Student: The target is a bacterial protein of the lysine N(6)-hydroxylase/L-ornithine N(5)-oxygenase family, possibly just one domain of it. The site combines beta strands with neighboring helices and loops.

Target sequence: MKNKTYDFIAIGVGPFNLGLACLTNPIENLNGLFFDKNESFDWHPGMLLQDTTLQIPFLADLVTLADPTSPFSFLNYIKEKGKIYSFYIRENFLLLRNEYNQYCQWAINKLPNVYFGKEVTLIDYNEQEKIYLVTVQDTKTKKKIFMLVVS

Starting minibinder, 93 residues: MRRRRRSIIIIDLNGRTIVIVIDDDDRDVIFSEPSPPEALDEAKRAVKDGDSDGAVVLSKTHTHPEFVDVLIKHLKVALRRFFGVDGRWIRRW

The two are predicted to dock like this:
Amino acid sequence: MKNKTYDFIAIGVGPFNLGLACLTNPIENLNGLFFDKNESFDWHPGMLLQDTTLQIPFLADLVTLADPTSPFSFLNYIKEKGKIYSFYIRENFLLLRNEYNQYCQWAINKLPNVYFGKEVTLIDYNEQEKIYLVTVQDTKTKKKIFMLVVS
Amino acid sequence: MRRRRRSIIIIDLNGRTIVIVIDDDDRDVIFSEPSPPEALDEAKRAVKDGDSDGAVVLSKTHTHPEFVDVLIKHLKVALRRFFGVDGRWIRRW
Repeated sequence: MKNKTYDFIAIGVGPFNLGLACLTNPIENLNGLFFDKNESFDWHPGMLLQDTTLQIPFLADLVTLADPTSPFSFLNYIKEKGKIYSFYIRENFLLLRNEYNQYCQWAINKLPNVYFGKEVTLIDYNEQEKIYLVTVQDTKTKKKIFMLVVS
Repeated sequence: MRRRRRSIIIIDLNGRTIVIVIDDDDRDVIFSEPSPPEALDEAKRAVKDGDSDGAVVLSKTHTHPEFVDVLIKHLKVALRRFFGVDGRWIRRW
């Protein structure tokens, strides 16, 4: 069977890689996949971030100031939920941990290339062809998929 | 039981392999140009040791300058947001 080819493979879907998925979504002719071995997204503080009591400014969302007009922005998220004016009058624009997790889950549901319950079990490199070889395994069925990262 | 949290990005740029390490414990960013086997070993360790908060990106996308631009912008903002300091890129060649 012929292996499927991709421009990039990203491993670990925390806020950084989820943000990358959001920011790269509108780029045409770019084929990338995101894998995380956990069954679902549940961002736990202590990644690259401060402890569990951290309140996050709303502009420090998944797309950040790198693309503030993105449809994946936090403001677009609360607009879609019909809560933009409730957010405005609340006078506290810091996000709680659970609000941030809900926002991230909303973004994940809209992205076609982010997969949970899939573990990258092998990374290899072919020196002659200068390509990466990646093996991904479904954490429940243990079924394996082989992928190539080429330019 | 403290897990080391690192984000490792491996990209091909102009036929060269560039590795970017974001080290959460030291609040530092390290650029290097290791051999492909050394870069692969770093990626394997990151995948084995990391959790979903860590990030590994394997890329050969020098034909997609928009991707590189987005990645660089994303890294710059992530450094300021997550480390709480003026993140200067440390170049190691």

How do they meet?

Tutor: The binder's fourth strand pairs with the target's backbone at Ile9 and Ile11. Its first helix lies against target Ile123, and its second covers target Phe16, Leu20 and Leu23. All structures and outcomes here are computed predictions, not laboratory measurements.

Student: Would you expect the first step, V70Y, to loosen the binder's hold?

Tutor: Yes, the predicted hold loosens. Binder Val70, in the second helix, rests on target Leu23. Tyrosine keeps that contact, reaches target Ile27 and hydrogen-bonds to Asp67, but binder His74 loses its bond to the backbone of target Leu20. The larger ring may disturb the helix's seating.

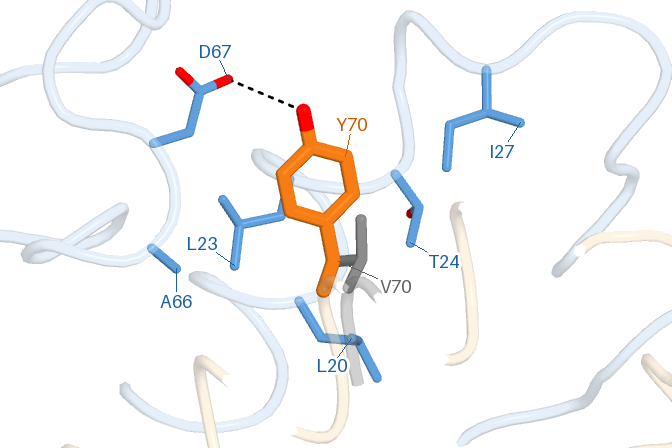
V70Y, with the old side chain gray, the new one orange, and target residues including Leu23, Ile27 and Asp67 blue. Throughout, dashed lines are the polar contacts of just the one model drawn; the text counts only contacts that most of the models share.

Student: How would you tag F82A: better, worse or tie?

Tutor: A predicted tie. Neither residue at this second-helix position steadily touches the target, though binder His64 loses contact with target Asn29. The starting design stays.

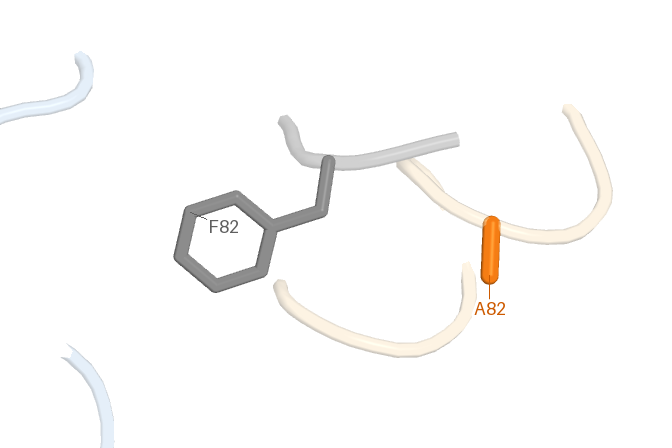
F82A, with the old binder laid onto the new pose and no target residue close enough to draw.

Student: R5G+V70F: good idea or bad idea for binding?

Tutor: Bad idea; predicted binding drops. Binder Arg5, in the first strand, has no steady partner, while Val70 touches target Leu23. The variant cannot be placed reliably, and neither replacement can be blamed alone.

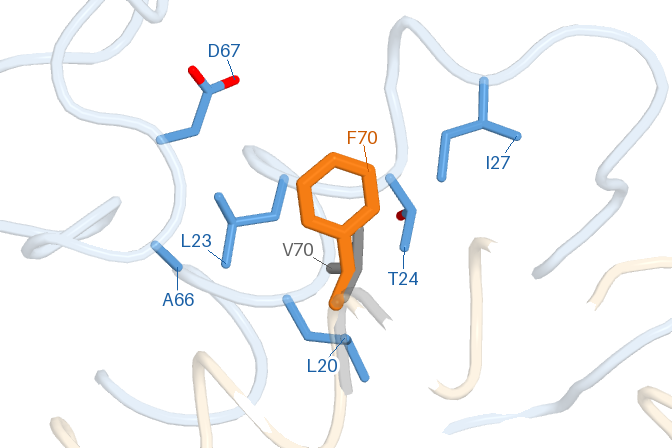
V70F near target Leu20, Leu23 and Ile27.

Student: Would swapping the best design so far for F67H+L75Q be an improvement?

Tutor: No, a large predicted setback. In the binder's second helix, Phe67 sits against target Phe8, Leu20, Thr24 and Leu30, and Leu75 against target Phe16. The new pose is uncertain, but polar side chains plausibly suit this largely greasy surface poorly.

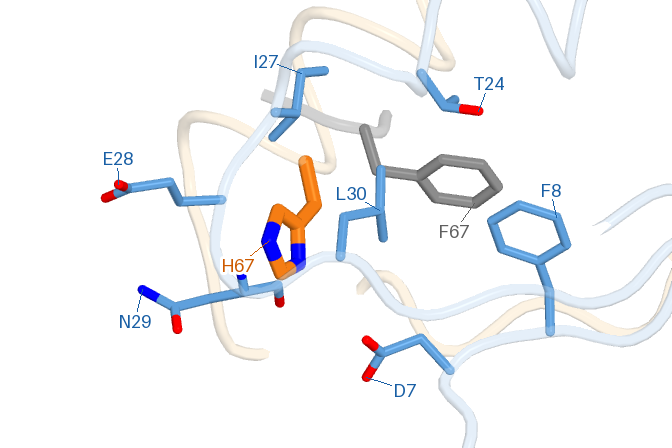
F67H near target Phe8, Thr24 and Leu30.

Student: Should G54S loosen the hold?

Tutor: No, it is predicted to tighten it, and Ser54 is carried forward. Both residues in this binder loop only graze target Ile11 and Gly12, so the contacts don't explain the gain. Serine might restrain the loop leading into the fourth strand.

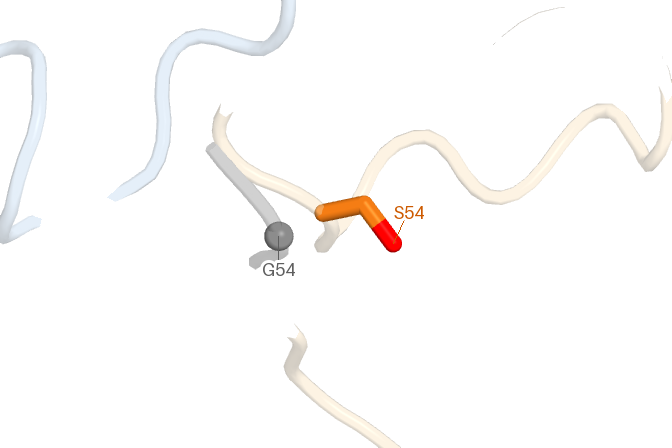
G54S, with no target residue near enough to draw.

Student: Better, worse or tie for V56F+R81D?

Tutor: Worse, by prediction. Binder Phe56 keeps valine's strand pairing with target Ile11 and adds Ile123, but binder Leu40 loses Ile123. In the second helix, Asp81 lacks arginine's hydrogen bond to the backbone of target Ala60. Crowding, the lost bond or both could be responsible.

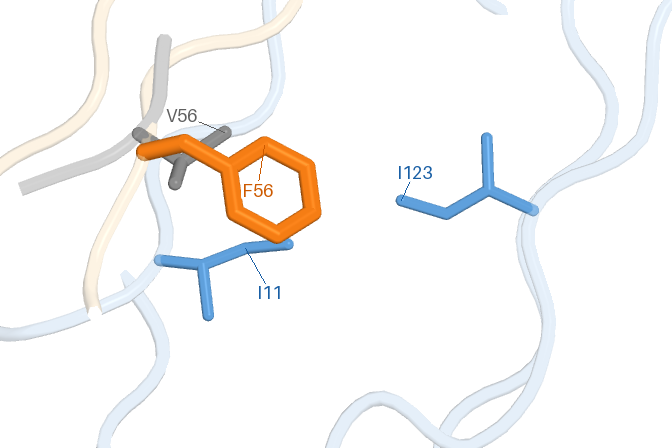
V56F beside target Ile11 and Ile123.

Student: Is P37R a good or bad idea?

Tutor: Neither, really; modelled binding holds steady. Proline and arginine alike only brush target Glu127 from the binder's first helix, and Pro37 stays.

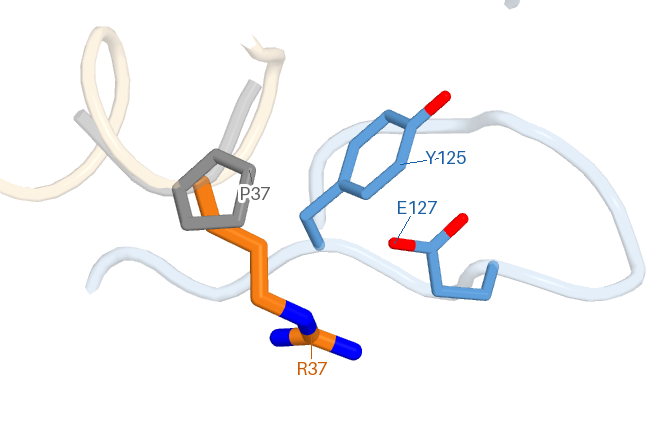
P37R near target Tyr125 and Glu127.

Student: Would switching to S7A improve things?

Tutor: No, it is a lateral move in the predictions and isn't kept. This position in the binder's first strand makes no lasting target contact, with or without its hydroxyl.

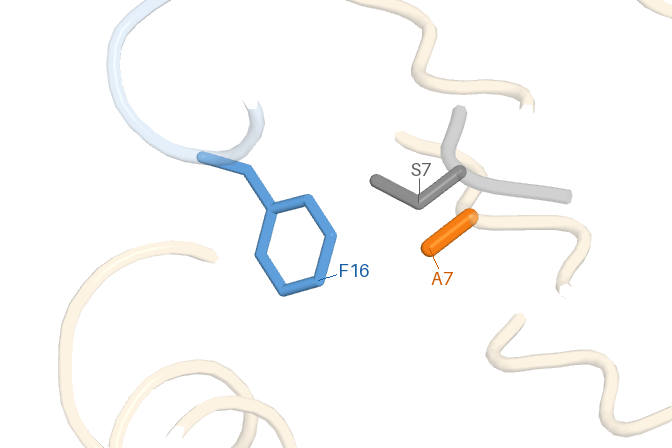
S7A near target Phe16.

Student: Would you expect K60E to weaken the grip?

Tutor: Yes, the computed grip weakens. Binder Lys60, in a loop, pairs its backbone with target Asp7 and lies against Tyr132, Val150 and Ser151. Glutamate only skims target Ser151, and the pose shifts. A negative charge near target Asp7 may be unwelcome.

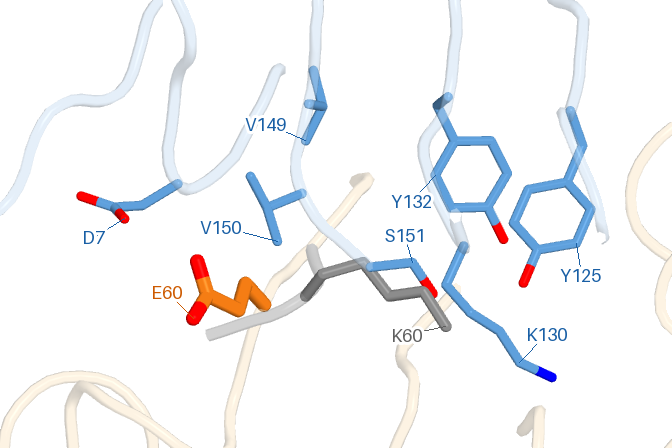
K60E among target Asp7, Tyr132, Val150 and Ser151.

Student: Which tag fits L40R+H74D?

Tutor: Worse, as modelled. Binder Leu40 covers target Ile123, Asp124, Tyr125 and Tyr132, whereas arginine just grazes Tyr125. Binder Asp74 keeps target Phe16 and Leu23, but loses histidine's contacts with Gly19 and Leu20 and its bond to the Phe16 backbone. Both put charge against mostly nonpolar patches, so either could hurt.

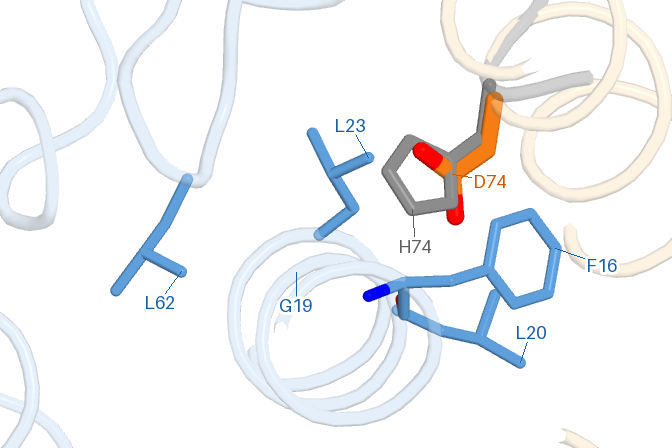
H74D near target Phe16, Gly19, Leu20 and Leu23.

Student: L58Q: good idea or bad?

Tutor: Bad idea; expected binding falls. Binder Leu58, in the fourth strand, pairs with the backbone of target Ile9 and nestles against Ile123 and Tyr132. Glutamine loses these, the pose moves, and binder Val56 unpairs from target Ile11. A hydrophobic side chain here probably helps align the strands.

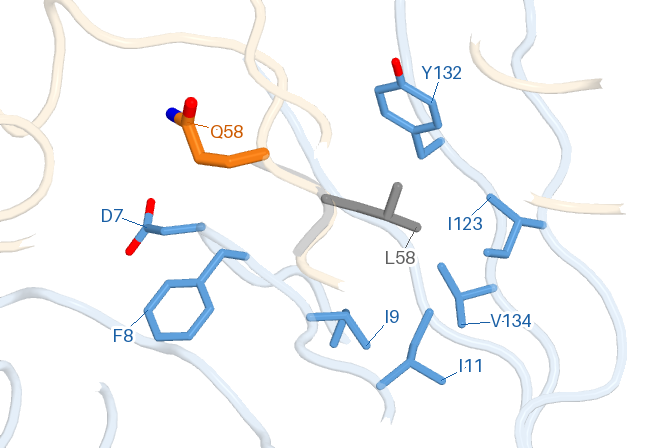
L58Q among target Ile9, Ile123 and Tyr132.

Student: Would L58Y improve on the best design so far?

Tutor: No, a predicted setback. Tyrosine trades leucine's contacts for target Phe8, and the pose shifts so that binder Ala55 and Val57 take over the strand pairing. The ring may be too bulky for leucine's place.

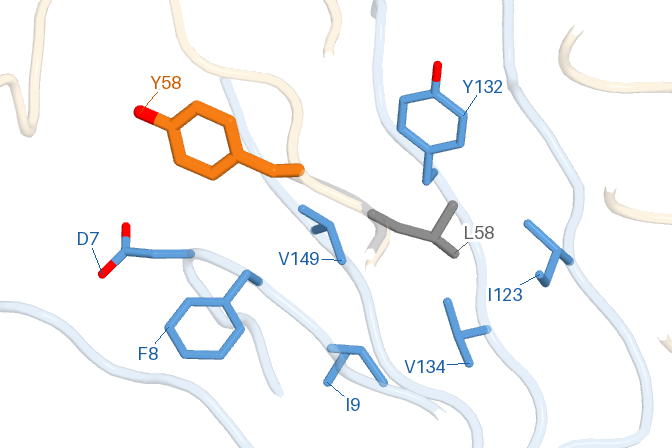
L58Y near target Phe8, Ile123 and Tyr132.

Student: Should V47M+D53S loosen the hold?

Tutor: No, the predicted hold is about the same, so neither is kept. In the binder's first helix, Met47 retains valine's contacts with target Ile11 and Val120 and adds Ile123, which binder Lys44 loses. Binder loop position 53 remains marginal as aspartate or serine.

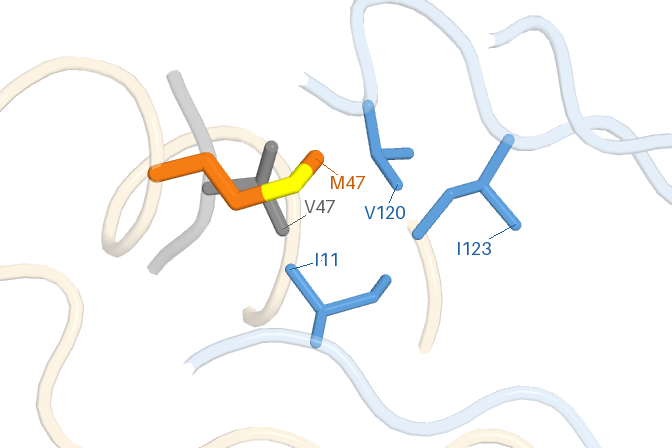
V47M beside target Ile11, Val120 and Ile123.

Student: Tag H64N: better, worse or tie?

Tutor: A computed tie, so His64 stays in this binder loop. Asparagine still touches target Leu30 but drops the hydrogen bond to the Asn29 backbone, suggesting that bond is dispensable.

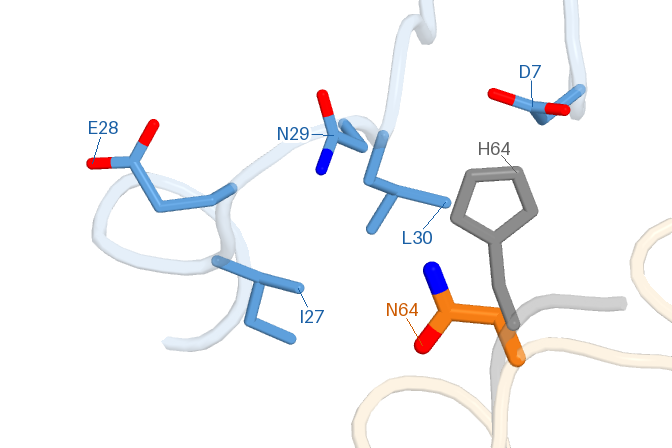
H64N near target Asn29 and Leu30.

Student: Is V57I+L58I a good or bad idea?

Tutor: Good idea; predicted affinity rises greatly, and both are carried forward. Binder Ile57 lightly touches target Ile9, Ala10, Asn17 and Leu20, as valine does, and now Phe16 too. Binder Ile58 preserves leucine's contacts. Elsewhere, binder Ile8 replaces binder Ile9 against target Phe16, binder Ile11 reaches target Tyr132, and binder Ser52 bonds to target Asp36, while the first helix lets go of target Tyr125. Isoleucine favors strands and may improve the fit, but neither replacement earns the credit alone.

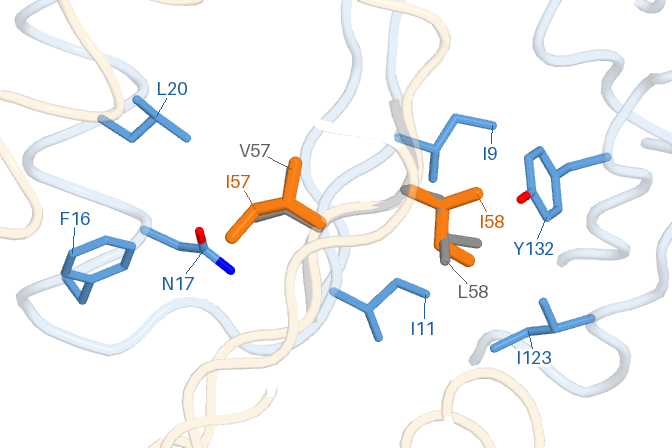
V57I+L58I among target Ile9, Phe16, Leu20, Ile123 and Tyr132.

Student: Would moving to I57E be an improvement?

Tutor: No, a severe predicted setback, with no dependable pose. Although binder Ile57 makes only light contacts, glutamate would probably bury a charge near target Ile9, Phe16 and Leu20.

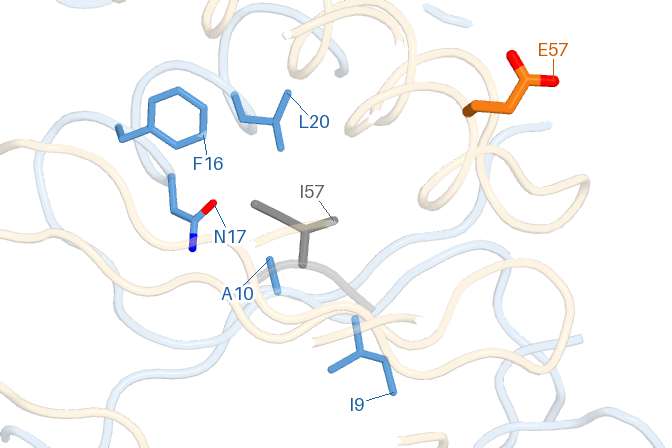
I57E laid onto the earlier design's pose, near target Ile9, Phe16 and Leu20.

Student: Would you expect V47L+D53G to loosen the hold?

Tutor: Yes, the modelled hold loosens sharply. Binder Leu47 keeps target Ile11 but loses Val120. Binder Gly53 grazes target Ile11 and Gly12 where aspartate has no steady partner, and binder Ser52 loses its backbone bond to target Gly14. Poorer packing or a floppier loop could contribute.

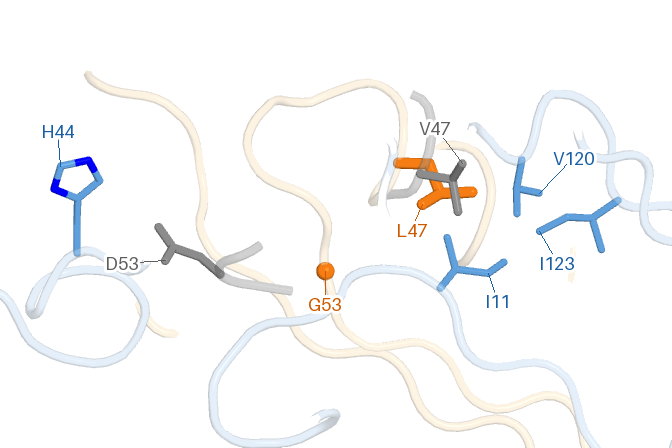
V47L+D53G near target Ile11, His44, Val120 and Ile123.

Student: Which design comes out best overall?

Tutor: The one carrying G54S+V57I+L58I, predicted to bind far better than the start, with a confidently modelled interface.

Its sequence: MRRRRRSIIIIDLNGRTIVIVIDDDDRDVIFSEPSPPEALDEAKRAVKDGDSDSAVIISKTHTHPEFVDVLIKHLKVALRRFFGVDGRWIRRW

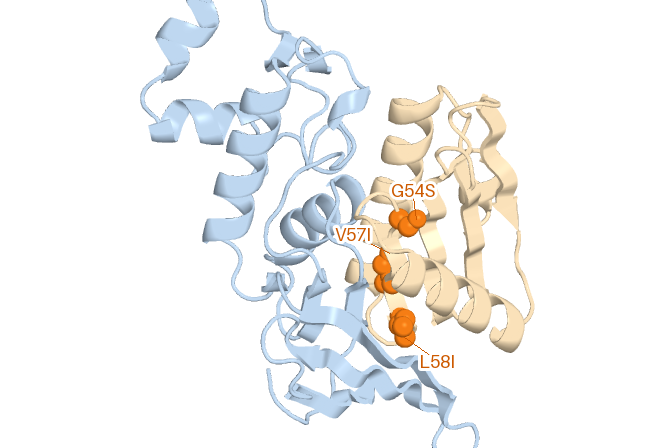
The final complex, with the target pale blue, the binder pale orange and side chains that differ from the start as orange spheres.

Student: What does this target want from a binder?

Tutor: The predictions favor an aliphatic binder strand, Val56, Ile57 and Ile58, paired with target Ile9 and Ile11 and flanked by binder Ser54 and Lys60. Nonpolar binder Leu40 and Val47 cover target Ile123 and Val120. Along the target's Phe16 helix, the favored binder has aromatic Phe67, compact Val70, hydrogen-bonding His74 and greasy Leu75, though several of these preferences rest on paired replacements.

They argue against glutamate at binder positions 57 and 60, glutamine or tyrosine at 58, and probably any large ring at 70. Added contacts alone are a poor guide, so check that the strand pairing and its surrounding hydrophobic packing survive.